Q: What surface of the target, a DUF4219 domain-containing protein from Punica granatum, does this nanobody cover?

A: A largely helical face with exposed hydrophobic side chains, plus neighbouring loops. The structures and binding outcomes here are all predictions, with no affinity measurements behind them.

Q: I number each chain sequentially, without an antibody scheme.

The target is: MEAGSSSFPSMAPPMFDGENYQAWVVKMIAYMEGCDLWEVLENDYEVAPLHENPTMNQIKYYKEMTTRKAKVKSCLFATVSPTIFTRIMRYGSAKAIWDFLKSEYEID

The starting nanobody, our first incumbent, is: QVQLQESGGGLVQPGGSLRLSCAASGRGADSNVMSWFRQAPGKEREFVAVALKIFGIKFYADSVQGRFTVSRDDAKNTVYLQMNSLKPEDTAVYYCAIIVDSGGEYAPFYWGQGTQVTVSA

Computed backbone of the complex, before any changes:
């Protein structure tokens, strides 16, 4: 078990400053795969709201799945320059951020 | 719903230091994203620093990198900004801001009232 409460990878994500999107995106996908986070973004799964009288296991699962989505969003915040961060910080999901970066930077 | 209260501003000489605090309360006060912005007279509000709860990630605007340090105390839902080596260009009203997840396409920022920082000889 890792020490402390954070499981952030020992290596920083590849930095993206708006240039060379194609090179960056390949590295970023590999980075997220290494962190077990790429599937969360790729599938963009939904987490159903808890029902009335949820079991402790249902509560645990819900928290784990919502936390994984928040971790992907945080990784995307960490991978971009401060200038790009101010453009993406208001998106509500990691998928929205990812799609924005693709649409904005993939094609000149 | 969420309430934000900044404190710690004041008048300081160039090269001096100040520590700003912002306490969040109410629904959404345990936000992952806690940040600082500033607005100088006649200028647009600009990003200064952000502290993410997840992974403990922090980053800064280029203009303050190396001089300012953001931190948070999650037990108190409070974000801090330690400002060292202050310059007259740092004179502004400083605002804390947090994102409260609304479940929509965009998550709104909520802003504090601001605290004045003045750096002058």
């Amino acid at each position: 078990m890792e020490a402390g409460s954070s499981s952030f990878p020992s290596m920083a994500p590849p930095m993206f400053d708006g240039e060379n999107y194609q090179a960056w995106v390949v590295k970023m996908i590999a980075y997220m795969e290494g962190c077990d986070l790429w599937e969360v973004l790729e599938n963009d799964y939904e987490v159903a709201p808890l029902h009335e009288n949820p079991t402790m296991n249902q509560i645990k699962y819900y928290k784990e799945m919502t936390t994984r989505k928040a971790k992907v969003k945080s990784c995307l915040f960490a991978t971009v320059s401060p200038t790009i961060f101010t453009r993406i910080m208001r998106y509500g999901s990691a998928k929205a951020i990812w799609d924005f970066l693709k649409s904005e930077y993939e094609i000149d | 719903q969420v309430q934000l209260q900044e404190s710690g501003g004041g008048l300081v000489q160039p090269g001096g230091s100040l520590r700003l605090s912002c306490a969040a309360s109410g629904r959404g006060a345990d936000s992952n994203v806690m940040s600082w912005f500033r607005q100088a007279p006649g200028k647009e509000r600009e990003f200064v620093a952000v502290a993410l709860k997840i992974f403990g990630i922090k980053f800064y605007a280029d203009s303050v990198q190396g001089r300012f340090t953001v931190s948070r105390d999650d037990a108190k839902n409070t974000v801090y900004l330690q400002m060292n080596s202050l310059k007259p260009e740092d004179t502004a009203v400083y605002y804390c801001a947090i994102i409260v997840d609304s479940g929509g396409e965009y998550a709104p920022f909520y802003w504090g009232q601001g605290t004045q920082v003045t750096v002058s000889a």

In the first trial, is binding lower or higher after F55L/I57L/F109Y?

A: Far lower, as predicted, with no reliable pose. In the incumbent, CDR2's Phe55 and Ile57 cover the target's Phe8 and Ser74, while CDR3's Phe109 rests on target Met89. Reshaping these hydrophobic contacts may spoil the fit, but no swap can be singled out.

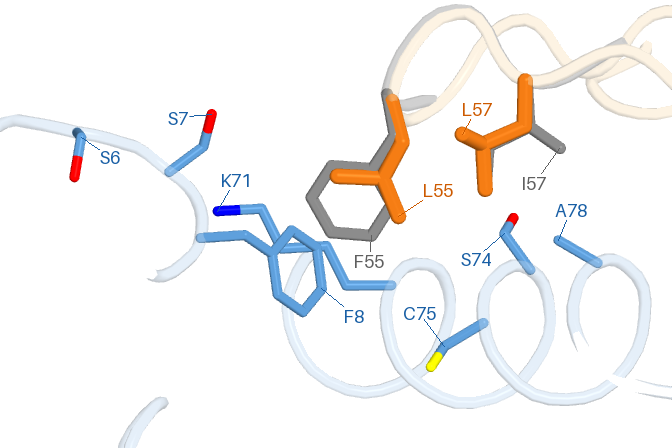
F55L and I57L near target Phe8, Lys71 and Ser74, with old side chains gray, new ones orange and target residues blue. Here and below, any dashes link polar atoms that lie close in one sampled model; the discussion ignores those that don't recur across predictions.

Q: My colleague thinks L52N/Y106W/F109L binds more poorly than the incumbent. Is that true?

A: Yes, predicted binding is far poorer, and placement is uncertain. CDR2's Leu52 ordinarily meets target Ser74 and Phe77, where a polar amide may be unwelcome. CDR3's Tyr106, against target Arg90 and Tyr91, also grows, and Phe109 loses its ring.

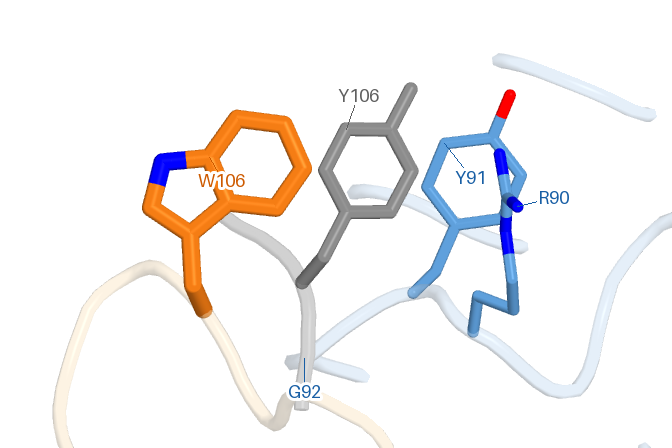
Y106W beside target Arg90, Tyr91 and Gly92.

Q: Would I99V disrupt binding?

A: Yes, binding is predicted to weaken. CDR3's Ile99 leans on target Met89, whereas valine, one carbon shorter, only grazes it. The thinner packing may explain the loss.

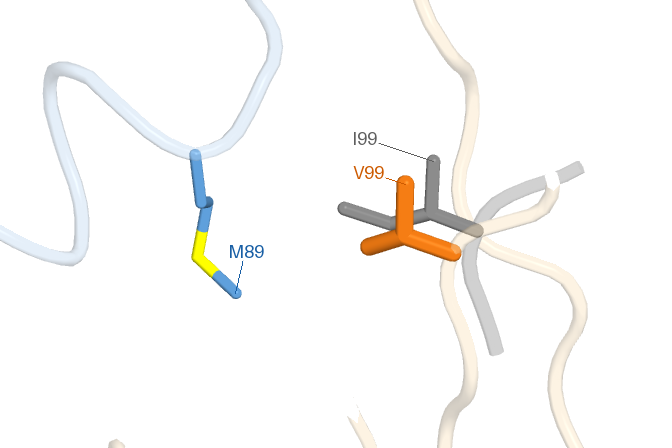
I99V beside target Met89.

Q: Does L52D/F55V/Y106D lower or raise binding?

A: It lowers predicted binding sharply, leaving no dependable pose. Aspartate brings charge to the nonpolar contact with target Phe77, valine probably cannot span Phe55's patch, and Tyr106's ring disappears. Any of these could contribute.

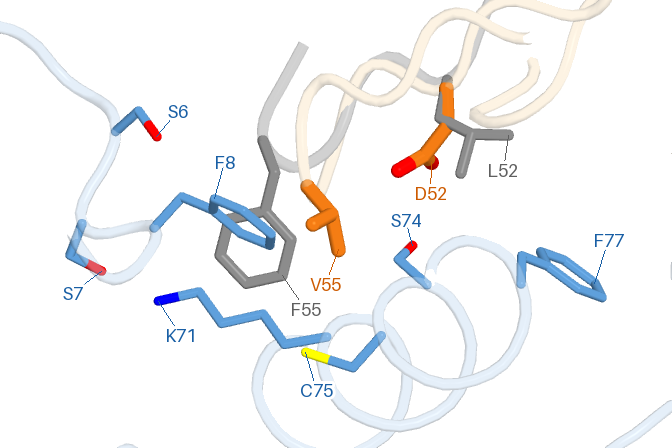
F55V and L52D, overlaid on the incumbent's pose, near target Phe8, Ser74 and Phe77.

Q: Is my colleague right that Y106I binds more poorly?

A: No, predicted binding is comparable, and the incumbent stays. Isoleucine keeps the contact with target Tyr91 but gives up Arg90, suggesting that this position needs no aromatic ring.

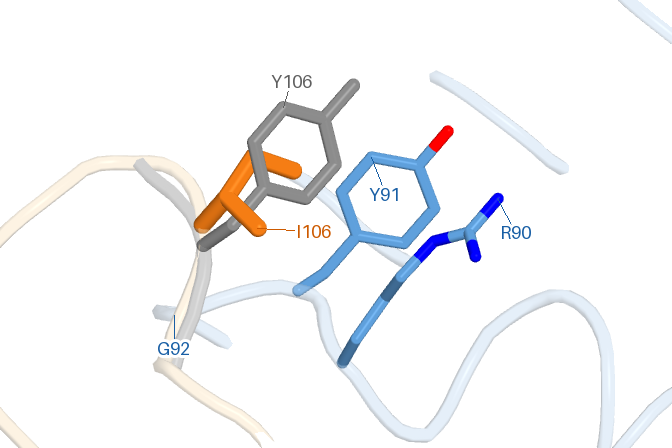
Y106I near target Arg90, Tyr91 and Gly92.

Q: Would V33I/L52I/G103S disrupt binding?

A: No, it enhances predicted binding and becomes the incumbent. CDR1's Ile33 keeps valine's contact with target Phe77, now with an extra carbon. Ile52 also holds Phe77, trading target Ser74 for Phe85. CDR3's position 103 has no lasting contact either way. A closer fit around the aromatic rings is plausible, though no swap is isolated.

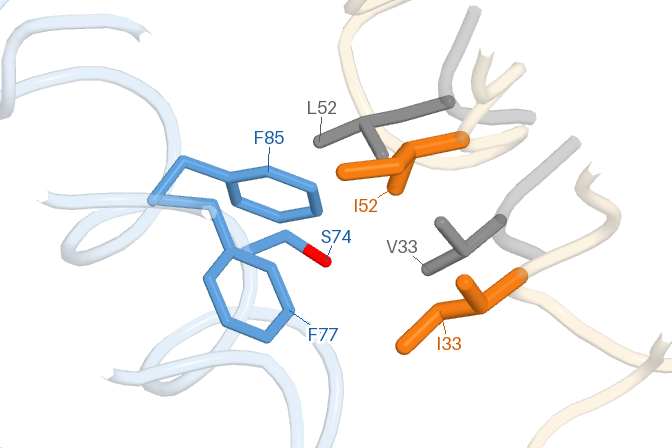
L52I and V33I near target Ser74, Phe77 and Phe85.

Q: Is binding lower or higher after S31A/I99T/Y106I?

A: Higher in the prediction, so all three swaps carry forward. The contacts do not explain why. CDR1's position 31 stays off the target, and Thr99 brushes target Met89 just as Ile99 by now does. Ile106 merely skims target Arg90 and Gly92, replacing tyrosine's fuller packing, and Ile52 loses target Phe85.

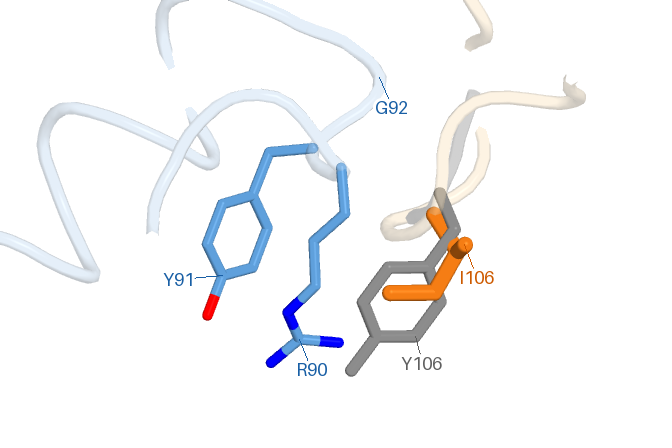
Y106I alongside target Arg90, Tyr91 and Gly92.

Q: My colleague expects G56R/I57A/D101I to bind more poorly. Do you agree?

A: Yes, the modelled loss is large, with no trustworthy pose. Isoleucine cannot make the salt bridge that CDR3's Asp101 forms with target Lys73. Alanine trims Ile57, which covers target Ser74 and Ala78, and arginine replaces a flexible CDR2 glycine. Their separate costs are unknown.

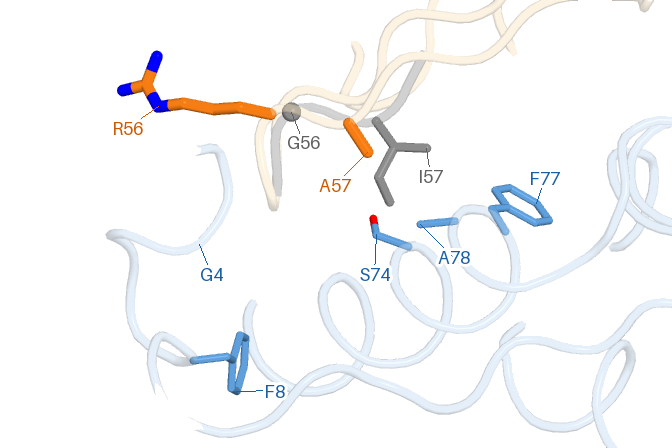
I57A and G56R near target Gly4, Ser74 and Ala78.

Q: Would A31S/I52L/S103P disrupt binding?

A: Yes, severely, according to the prediction. Leu52 regains target Ser74 and keeps Phe77, while position 31 still makes no steady contact. Pro103 loses serine's light touch on target Glu46. Such small differences hardly explain the drop, though proline might constrain CDR3.

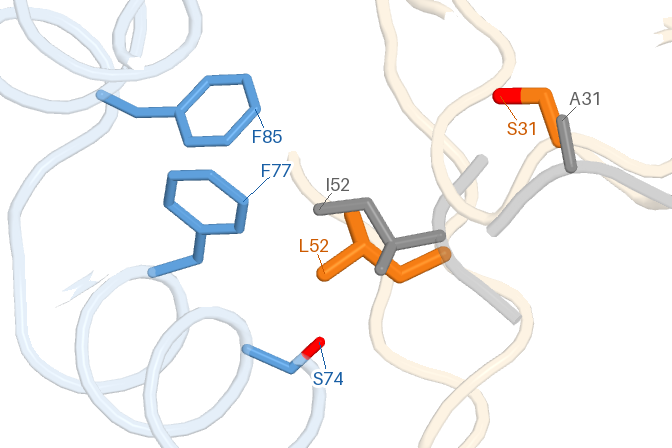
I52L and A31S near target Ser74, Phe77 and Phe85.

Q: Does binding fall or rise with I57V/S102D/F109I?

A: It is predicted to fall. Val57 keeps target Ala78 and trades Ser74 for Phe8. CDR3's Asp102 preserves serine's backbone hydrogen bond to target Gly92. Ile109 only grazes target Met89, where phenylalanine covers both Met89 and Arg90, and the binder's Phe47 loses Met89 too. Looser packing is a likely cause.

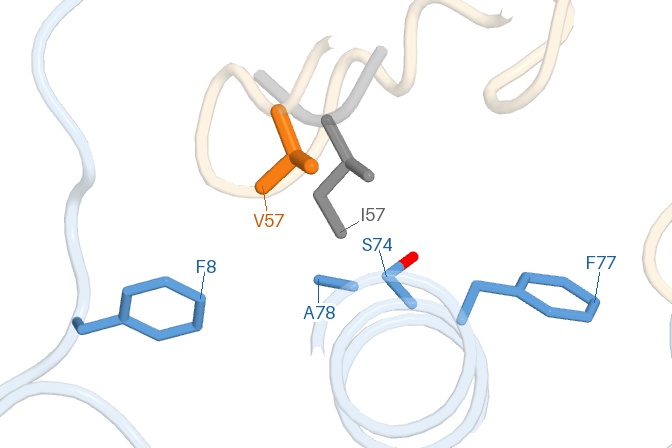
I57V near target Phe8, Ser74 and Ala78.

Q: Does I33T/I57A/F59M bind more poorly, as my colleague suspects?

A: Yes, computed binding is weaker. Thr33 still meets target Phe77, but is more polar. Ala57 retains target Ala78 without Ser74. In CDR2, Met59 keeps target Pro82 and Phe85 but loses phenylalanine's contact with Phe77. Neighbouring residues gain and lose contacts, but poorer cover of Phe77 may be what matters.

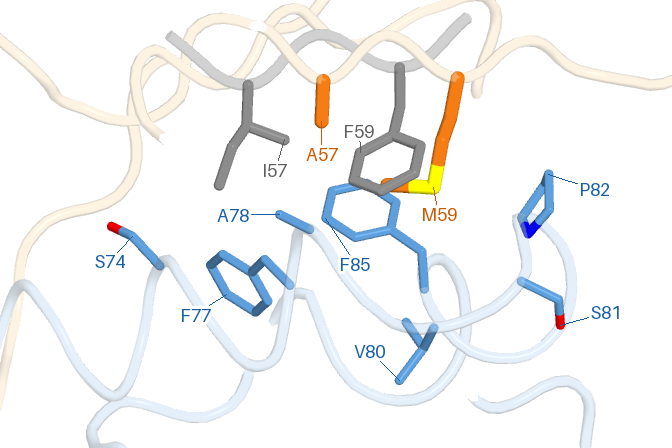
F59M and I57A near target Phe77, Ala78, Pro82 and Phe85.

Q: Would I54P/G56K/F59L disrupt binding?

A: Yes, predicted binding drops steeply and the pose moves. CDR2's Ile54 lies against target Ala70, Lys71 and Ser74, but proline just brushes Ser74. Lys56 finds no steady partner, and Leu59 abandons target Phe77, Pro82 and Phe85 for Ala78. The hydrogen bond from CDR1's Asn32 to target Ser74 also goes. Adding proline while removing glycine may distort CDR2.

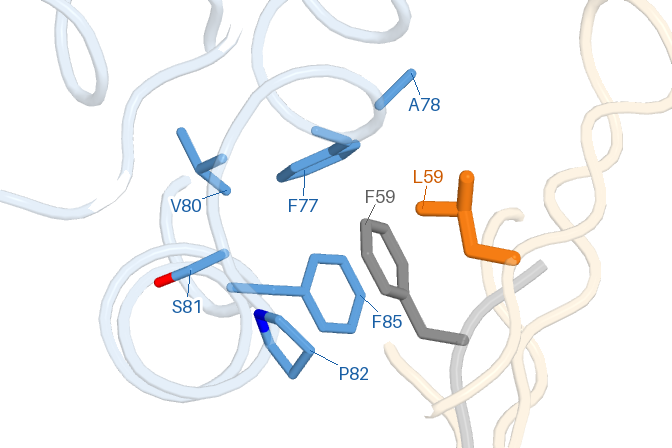
F59L near target Phe77, Ala78, Pro82 and Phe85.

Q: Is binding lower or higher after P108K?

A: Higher, as modelled, making this the incumbent. Neither residue at this CDR3 position contacts the target steadily. Elsewhere, Ile57 gains target Phe77 and Phe109 loses target Met89. The benefit seems indirect, perhaps because removing proline frees the loop.

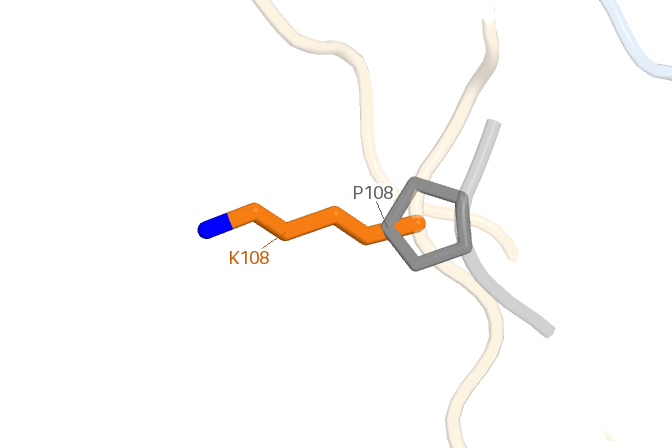
P108K, with no target residue close enough to draw.

Q: My colleague thinks I52L/I54L/E105F binds more poorly. What is your view?

A: The prediction agrees, by a wide margin. Leu52 adds target Ser74, and Leu54 keeps isoleucine's partners. CDR3's Phe105 retains glutamate's packing on target Tyr91 and backbone bond to Gly92, adding Ala96. Ile57 does lose target Phe77, but the contacts leave so large a drop unexplained.

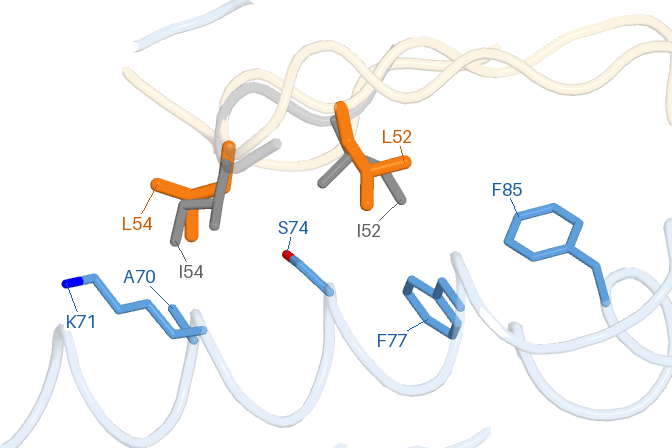
I54L and I52L near target Ala70, Lys71, Ser74 and Phe77.

Q: Would T99P disrupt binding?

A: Yes, predicted binding declines. Threonine's faint contact with target Met89 vanishes, along with Asp101's salt bridge to target Lys73, Ser102's backbone bond to target Gly92 and Phe55's contact with target Lys71. Proline probably redirects the CDR3 backbone.

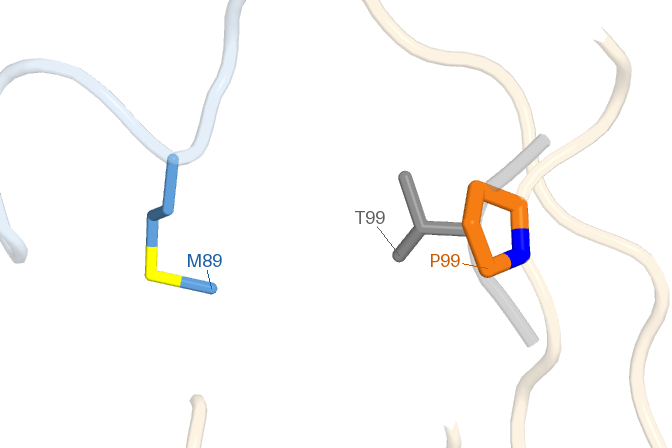
T99P beside target Met89.

Q: Does N32Q lower or raise binding?

A: It lowers predicted binding greatly. Asn32 hydrogen-bonds to target Ser74, while glutamine loses that bond and only skims target Ala70. Ile57 also slips off target Phe77. One extra carbon apparently misplaces the amide.

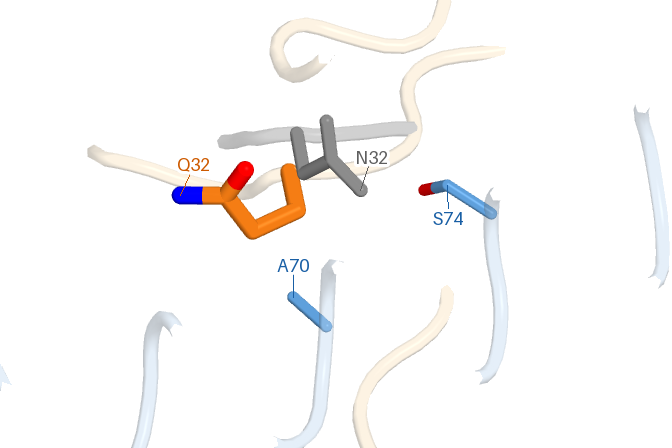
N32Q near target Ala70 and Ser74.

Q: Which design is best overall?

A: The one carrying S31A/V33I/L52I/I99T/G103S/Y106I/P108K. It is predicted to bind far better than the start, with a confidently modelled interface.

Its sequence is: QVQLQESGGGLVQPGGSLRLSCAASGRGADANIMSWFRQAPGKEREFVAVAIKIFGIKFYADSVQGRFTVSRDDAKNTVYLQMNSLKPEDTAVYYCAITVDSSGEIAKFYWGQGTQVTVSA

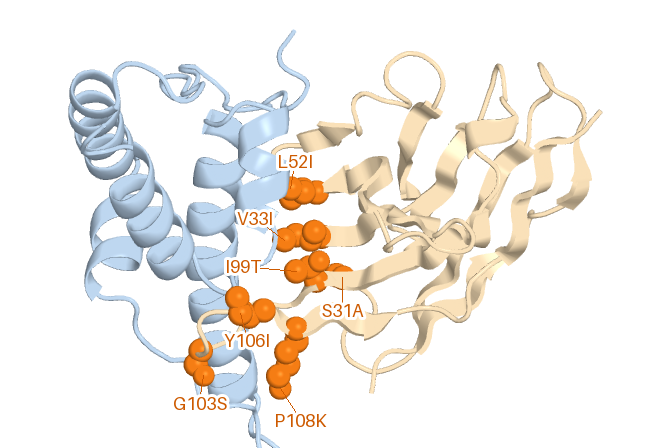
The final complex, with the target pale blue, the binder pale orange and side chains that differ from the start as orange spheres.

Q: What does this target want from a binder?

A: The predictions favor hydrophobic cover for its helical face. The binder's Ile33, Ile52, Ile57 and Phe59 surround target Phe77, while Ile54 and Phe55 lie over target Lys71 and Ser74. Val50 and the framework's Phe37 and Phe47 together cover target Phe85 and Met89.

They also favor precisely placed polar groups: Asn32 for target Ser74, Asp101 for target Lys73, and CDR3 backbone bonds from positions 102, 105 and 107 to target Gly92 and Arg90. Phe109 rests on that arginine, and position 106 can do without a ring.

The clearest swaps to avoid, each tested alone, are glutamine at 32 and proline at 99, plus valine at 99 in the starting design. Lysine is favored over proline at 108. Smaller or polar replacements for CDR2's hydrophobic residues, and a return to leucine at 52, also fare poorly in the predictions, though always alongside other swaps.